# Minibinder mutations against a bacterial Transposase IS200-like domain-containing protein

Target sequence: MPRLARVVLPGVPHHVTQRGVRSMQIFQHDADRLEYLRLLKTNAEKYGIRFMAYCLMTNHVHLVAIPESKDSLARAIGEAHKAYTRAMNLRLGVRGYLFQGRFFSCPMDDRHAMAAAAYAERNPVRAGMVDCPWKYLWSSAGFHIGLSGRDLLVEPGVLVAGAEEWRKFLKQDPDGLDDMRAHFRTGRVLGAPEFEIEAERITGRRLRPLPAGRKKSGNRYCVSDLLKQ

Starting binder sequence: MTEEEREQRRADLQVMLSVVMIDLAGVRDGIAGTREEIRETEAALREDPGSEALQERLEYLLAQLKAYLSWEAAFMRDRAQIRAGLAAL

The two are predicted to dock like this:
Amino acid sequence: MPRLARVVLPGVPHHVTQRGVRSMQIFQHDADRLEYLRLLKTNAEKYGIRFMAYCLMTNHVHLVAIPESKDSLARAIGEAHKAYTRAMNLRLGVRGYLFQGRFFSCPMDDRHAMAAAAYAERNPVRAGMVDCPWKYLWSSAGFHIGLSGRDLLVEPGVLVAGAEEWRKFLKQDPDGLDDMRAHFRTGRVLGAPEFEIEAERITGRRLRPLPAGRKKSGNRYCVSDLLKQ
Amino acid sequence: MTEEEREQRRADLQVMLSVVMIDLAGVRDGIAGTREEIRETEAALREDPGSEALQERLEYLLAQLKAYLSWEAAFMRDRAQIRAGLAAL
């Protein structure tokens, strides 16, 4: 099957994921994560991305990123991954690909972006590496709950949540993990029905599944309702 | 080793040196920033010694500083090895 064009909505948070070839380690040492974050930051500044959240596992990465233009994700993340791969290959005296294929991305409305940020920051807990998210240094968790005043990649105010509210939200996985994971793997737009309709208008593409029958009404959400969930 | 192989190795080592120097600058900025935050947190704890929130923040920052210092040492070793490799060519 031909590969479909990536759905990109400028100004909207996107979940981004990339895995190492054959699920091999991307990072040999913790210092490699530092180089990766520097390359991401440099290219994000050059090509117009702000990061909301991240988590750097040993063999894959999760990012929540807000592109300024339709090509910002591909340019910034692609160039960062190319530069990181060259640096690792040069250091190890090898050739070839470090990352498996191109990265996956999934546009999201604000509610789902907050859930995806928490999902990313909780990955080390789900993997059994730590017993709480902010004990893992290679994520945005410690910054977002106010344990540090700066972060290598994310900036203040991109995740719109207070530190105490975010700490409470991070205590457990968000609802709907299986559905969220399916969207991350496919790149399907993840949001309320009105977000999906707006995405179709902006892109000129059919992004919603065909109706199976009568549509049930969805509820509107406010910020306080999102944080209670 | 041919002269072409020697010239390629020199170019590779020069790129590696440039990268490790940037990484050292970055980790040293991280060390300085983390130490500043530790000083601020320690000052706040002197005014509120029972604050569990400030104690947790200090524990986090101390772990972060320990990690940065370990990475600085590793990058300094890498730089020394790259410089030795260049000198041997």

All structures and binding outcomes here are computed predictions, and none comes from an assay.

## Design 1: p.Tyr60Trp

What happens when Tyr60, on the binder's second helix, becomes a larger tryptophan?

Result: Predicted affinity is lower, and the starting binder remains the running best. Both rings rest against target Leu137, Gly142, Leu147 and Ser148, and tryptophan adds a hydrogen bond to the backbone of target Trp134. These contacts do not explain the decline.

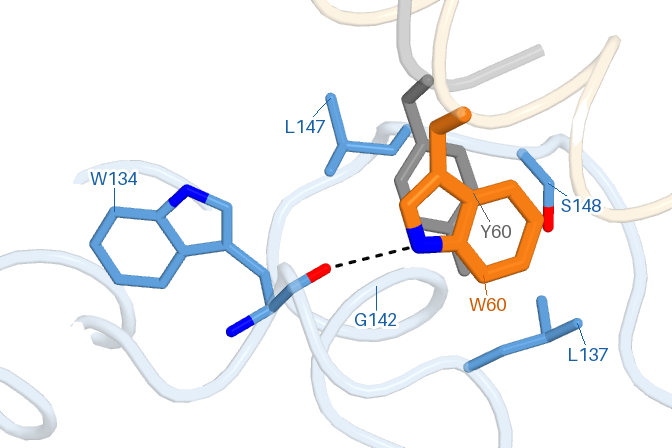
Binder mutation p.Tyr60Trp, with the old side chain gray, the new one orange, and target Trp134, Leu137, Gly142, Leu147 and Ser148 blue. Throughout, dashed lines are the polar contacts of just the one model drawn; the description keeps to bonds found in a majority of the models.

## Design 2: p.Gly33Ser

Does it matter if Gly33, on the binder's first helix, becomes serine?

Result: Computed binding is essentially unchanged, so glycine stays. Serine lies against target Arg150, which glycine only grazes, but the closer contact appears to add little.

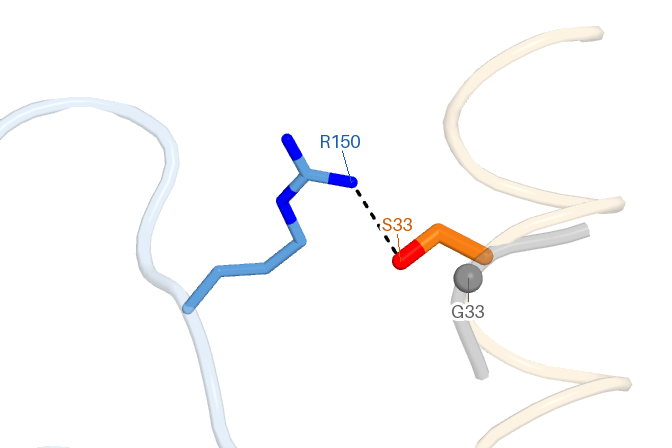
Binder mutation p.Gly33Ser beside target Arg150.

## Design 3: p.Glu37Phe

What if the binder's Glu37, further along that helix, trades its charge for a phenylalanine ring?

Result: The predicted effect is negative, and glutamate is kept. Glu37 touches target Ser148, hydrogen-bonds to the Gly149 backbone and forms a salt bridge with Arg150. Phenylalanine meets Ser148 and Gly149 but makes neither polar interaction, suggesting that this target loop prefers a polar partner.

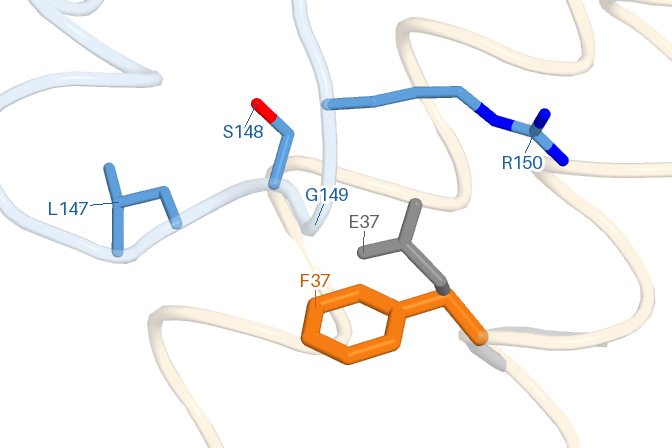
Binder mutation p.Glu37Phe with target Leu147, Ser148, Gly149 and Arg150.

## Design 4: p.Asp23Glu

How does the binder respond when Asp23, on its first helix, lengthens to glutamate?

Result: The design ranks about level with the running best and is set aside. Either acid forms a salt bridge with target Arg38 while sitting near the like charge of target Glu35, so the electrostatic balance probably changes little.

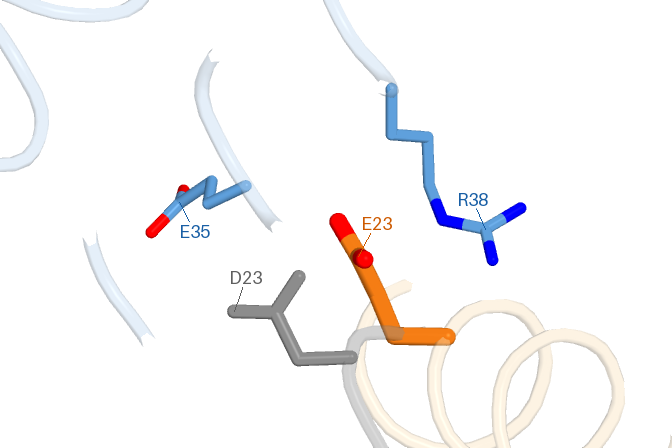
Binder mutation p.Asp23Glu with target Glu35 and Arg38.

## Design 5: p.Val19Thr/p.Asp23Thr

What follows when threonine replaces both Val19 and Asp23 on the binder's first helix?

Result: Computed binding goes up, making this the running best. Val19 skims target Glu35 and Arg38, whereas Thr19 has no lasting target contact. Thr23 still touches Arg38, shedding both the salt bridge and the repulsion from Glu35. Elsewhere, binder Trp71 gains contact with target Leu152, and binder Phe75 with Glu35. Because the mutations arrive together, neither can take the credit.

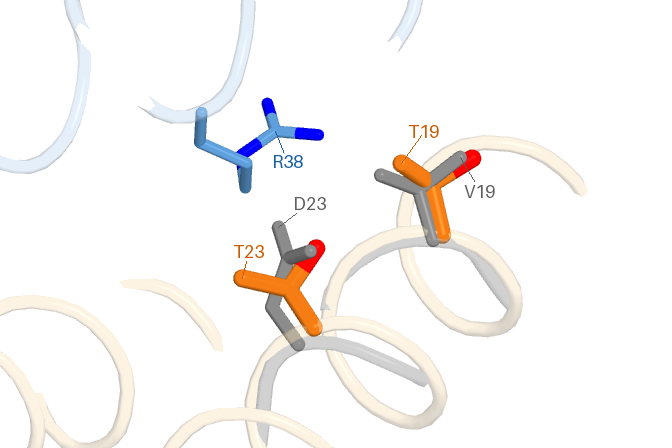
Binder mutations p.Val19Thr/p.Asp23Thr with target Arg38, the old binder overlaid on the new pose.

## Design 6: p.Glu37Leu

How does leucine, nonpolar and similar in size to glutamate, fare at binder position 37?

Result: Predicted affinity is far lower, so Glu37 stays. In the running best, glutamate hydrogen-bonds to the backbone of target Gly149, which leucine merely brushes. Contacts also shift around binder Tyr68 and Trp71. Leucine and phenylalanine both forfeit that hydrogen bond, a plausible shared cause of their declines.

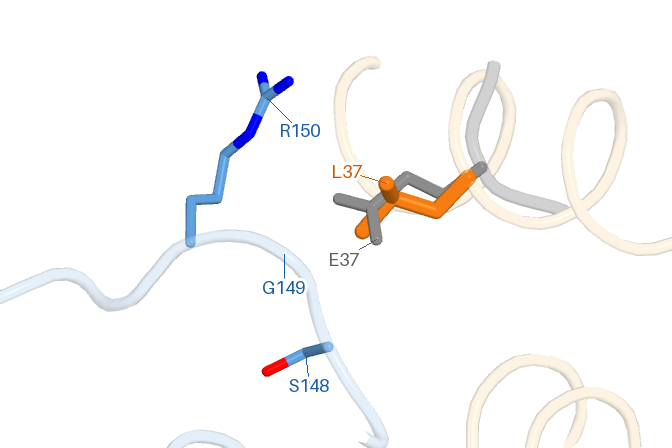
Binder mutation p.Glu37Leu with target Ser148, Gly149 and Arg150.

## Design 7: p.Glu56Met

What does methionine do in place of Glu56 on the binder's second helix?

Result: The mutation is expected to reduce affinity and is dropped. Methionine preserves the contact with target Leu147 but loses glutamate's hydrogen bond to Trp134 and salt bridge with Arg167. The carboxylate seems to supply something that packing alone cannot.

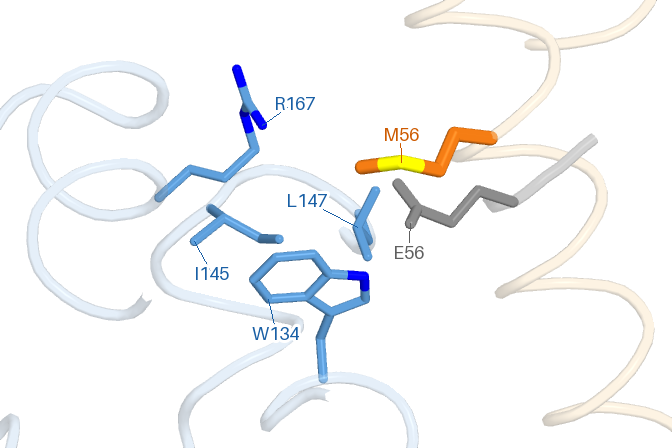
Binder mutation p.Glu56Met with target Trp134, Ile145, Leu147 and Arg167.

## Design 8: p.Trp71Val

And if Trp71, on the binder's second helix, shrinks to valine?

Result: The predicted effect is positive, and this becomes the running best. Tryptophan lies against target Ala31, Leu34, Arg38 and Leu152, while valine sits against Asp30, Ala31 and Leu34. Binder Val27 now reaches Leu34 and binder Phe75 moves from Glu35 to Ala31, although binder Ala67 leaves target Trp138. The smaller side chain may let its neighbours settle against the target helix.

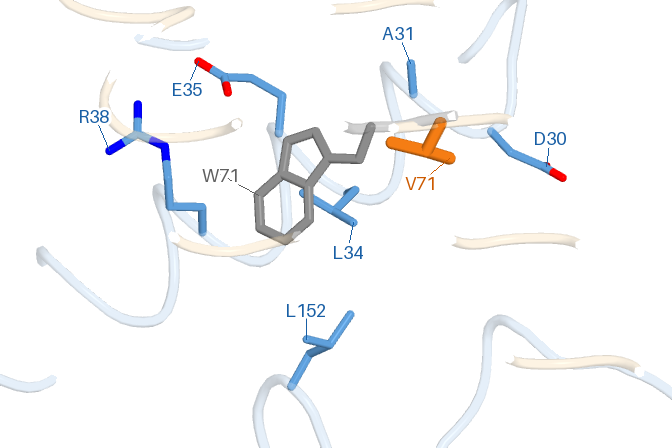
Binder mutation p.Trp71Val with target Asp30, Ala31, Leu34, Arg38 and Leu152.

## Design 9: p.Thr23Asp

With Thr19 and Val71 in place, what happens when binder position 23 returns to aspartate?

Result: The design ranks higher and takes over as the running best. Threonine, which by now hydrogen-bonds to target Glu35 and Arg38, gives way to an acid that touches Glu35 and forms a salt bridge with Arg38. That attraction may outweigh both the nearby like charge and a lost salt bridge between binder Asp78 and target Arg91. A mutation carried forward in a pair is thus worth retesting alone.

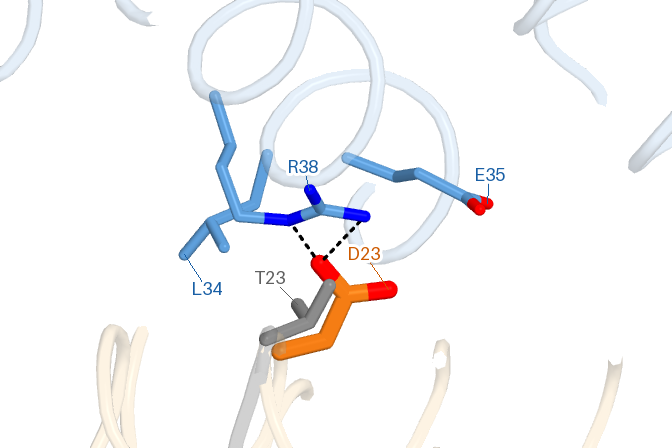
Binder mutation p.Thr23Asp with target Leu34, Glu35 and Arg38.

## Design 10: p.Arg57Gln/p.Gln64Leu

What comes of changing Arg57 to glutamine and Gln64 to leucine on the binder's second helix?

Result: Predicted affinity holds about steady, and neither mutation is kept. Gln57 still touches target Leu147 but lacks arginine's hydrogen bonds to the Gly146 and Leu147 backbone. Position 64 hardly reaches the target either way. Binder Glu37 gains a hydrogen bond to target Ser148, which might compensate, but the separate effects are unknown.

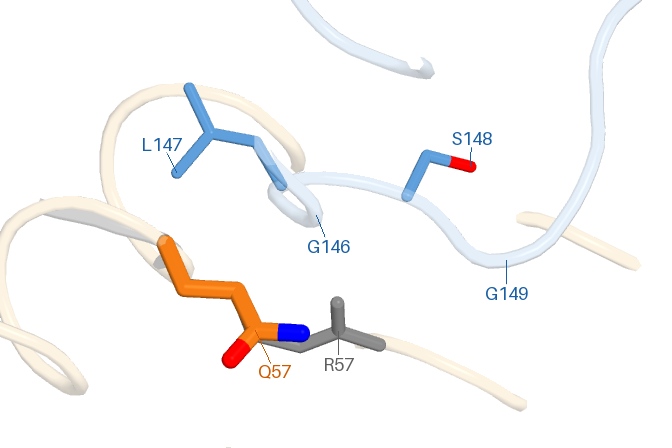
Binder mutation p.Arg57Gln with target Gly146, Leu147, Ser148 and Gly149.

## Design 11: p.Tyr60His

How does the smaller ring of histidine compare with tyrosine at binder position 60?

Result: The predicted effect is neutral, and tyrosine stays. Histidine retains target Leu147 but gives up Leu137, Gly142 and Ser148, suggesting that tyrosine's broader footprint is dispensable.

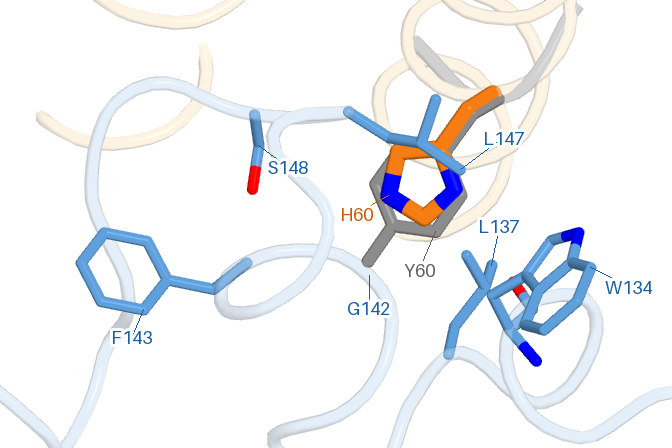
Binder mutation p.Tyr60His with target Leu137, Gly142, Leu147 and Ser148.

## Design 12: p.Gly30Tyr/p.Tyr60Trp

What if tryptophan at binder position 60 is paired with tyrosine replacing Gly30 on the first helix?

Result: Computed binding scarcely moves, and the running best stands. Tyr30 leans on target Arg150 and Leu152, where glycine only grazes Arg150. Trp60 keeps tyrosine's contacts and again bonds to the target Trp134 backbone. Tyr30 could be offsetting a cost of tryptophan, but the binder has also changed since Design 1, so this is uncertain.

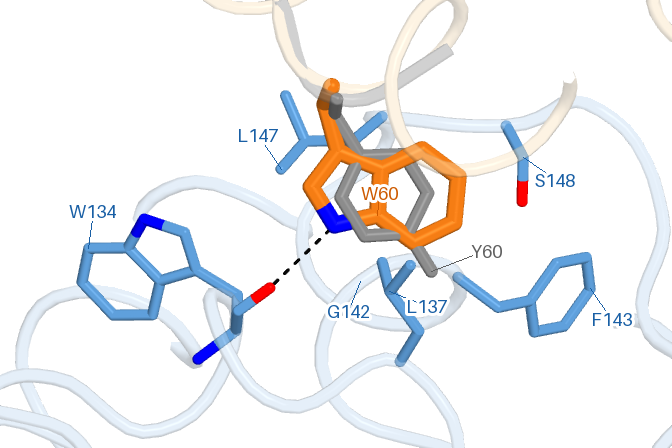
Binder mutation p.Tyr60Trp with target Trp134, Leu137, Gly142, Leu147 and Ser148.

## Design 13: p.Tyr60Phe

Does anything change when binder Tyr60 becomes phenylalanine, the same ring without a hydroxyl?

Result: The design ranks about the same and is not carried forward. Phenylalanine covers target Leu137, Gly142, Leu147 and Ser148 just as tyrosine does, so the hydroxyl appears unimportant. Meanwhile, target Arg150 switches its salt bridge from binder Asp29 to binder Glu37.

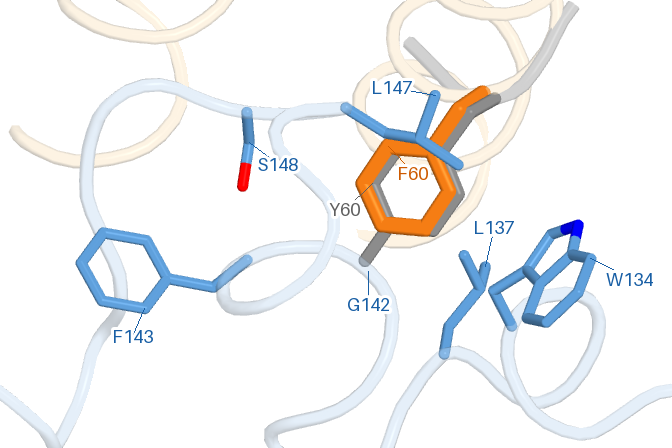
Binder mutation p.Tyr60Phe with target Leu137, Gly142, Leu147 and Ser148.

## Design 14: p.Arg57Trp

What is the effect of tryptophan in place of the binder's Arg57?

Result: Computed binding goes down sharply, and arginine is retained. Arg57 lies along target Leu147 and hydrogen-bonds to the backbone there and at Gly146. The tryptophan variant cannot be placed reliably on the target, so its contacts offer no explanation. Since glutamine is tolerated in Design 10, rigid bulk may matter more than the missing charge.

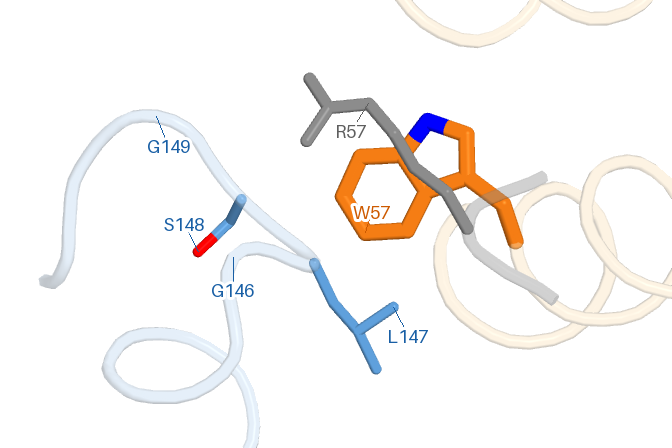
Binder mutation p.Arg57Trp with target Gly146, Leu147, Ser148 and Gly149.

## Design 15: p.Asp23Tyr

How does tyrosine fare in place of the binder's Asp23?

Result: Predicted affinity is lower, so aspartate stays. Tyrosine touches target Glu35 but loses the salt bridge with Arg38. Binder Ile22 also parts from Arg38, and binder Val71 from target Trp138, although binder Asp78 regains its bridge to target Arg91. As in Design 9, pairing an acid with Arg38 appears useful in this background.

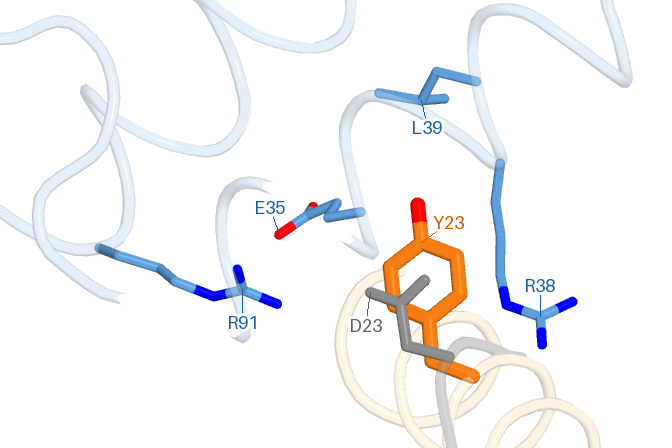
Binder mutation p.Asp23Tyr with target Glu35, Arg38, Leu39 and Arg91.

## The overall best: p.Val19Thr/p.Trp71Val

Design 9 is the overall best and ranks far higher than the start in predicted binding. With Asp23 restored, it differs from the start only at positions 19 and 71.

Final binder sequence: MTEEEREQRRADLQVMLSTVMIDLAGVRDGIAGTREEIRETEAALREDPGSEALQERLEYLLAQLKAYLSVEAAFMRDRAQIRAGLAAL

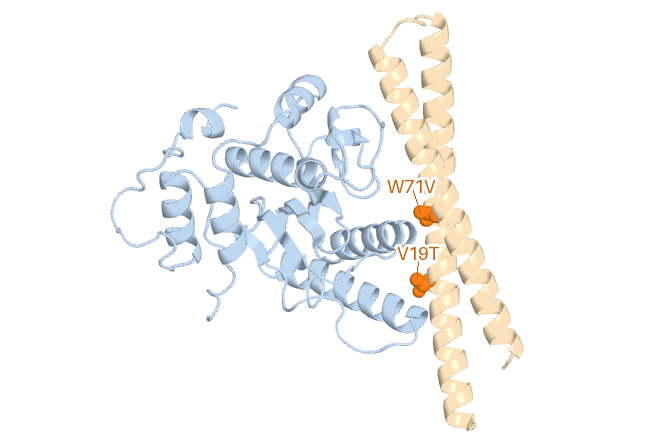
The whole final complex, with the target pale blue, the binder pale orange and the side chains of p.Val19Thr/p.Trp71Val as orange spheres.

## What does this target want from a binder?

Around the target loop from Gly146 to Arg150, the predictions favor polar partners: binder Glu37 for the Gly149 backbone, Glu56 for nearby Trp134 and Arg167, and Arg57, or possibly glutamine, against Leu147. Binder position 60 accepts tyrosine, phenylalanine or histidine.

Along the target helix from Asp30 to Arg38, they favor compact, nonpolar valine over tryptophan at binder position 71, and an acid at 23 facing Arg38. Binder Ile22, Val27 and Phe75 also pack here, and Asp12 and Met16 meet target Leu90, though none of these is varied. Binder Thr19 is retained, but its effect is never isolated.

The predictions argue against nonpolar replacements for binder Glu37 or Glu56, tryptophan at 57, tyrosine at 23, and tryptophan alone at 60. Extra contact does not by itself raise predicted affinity, and trading a polar interaction for nonpolar bulk tends to lower it.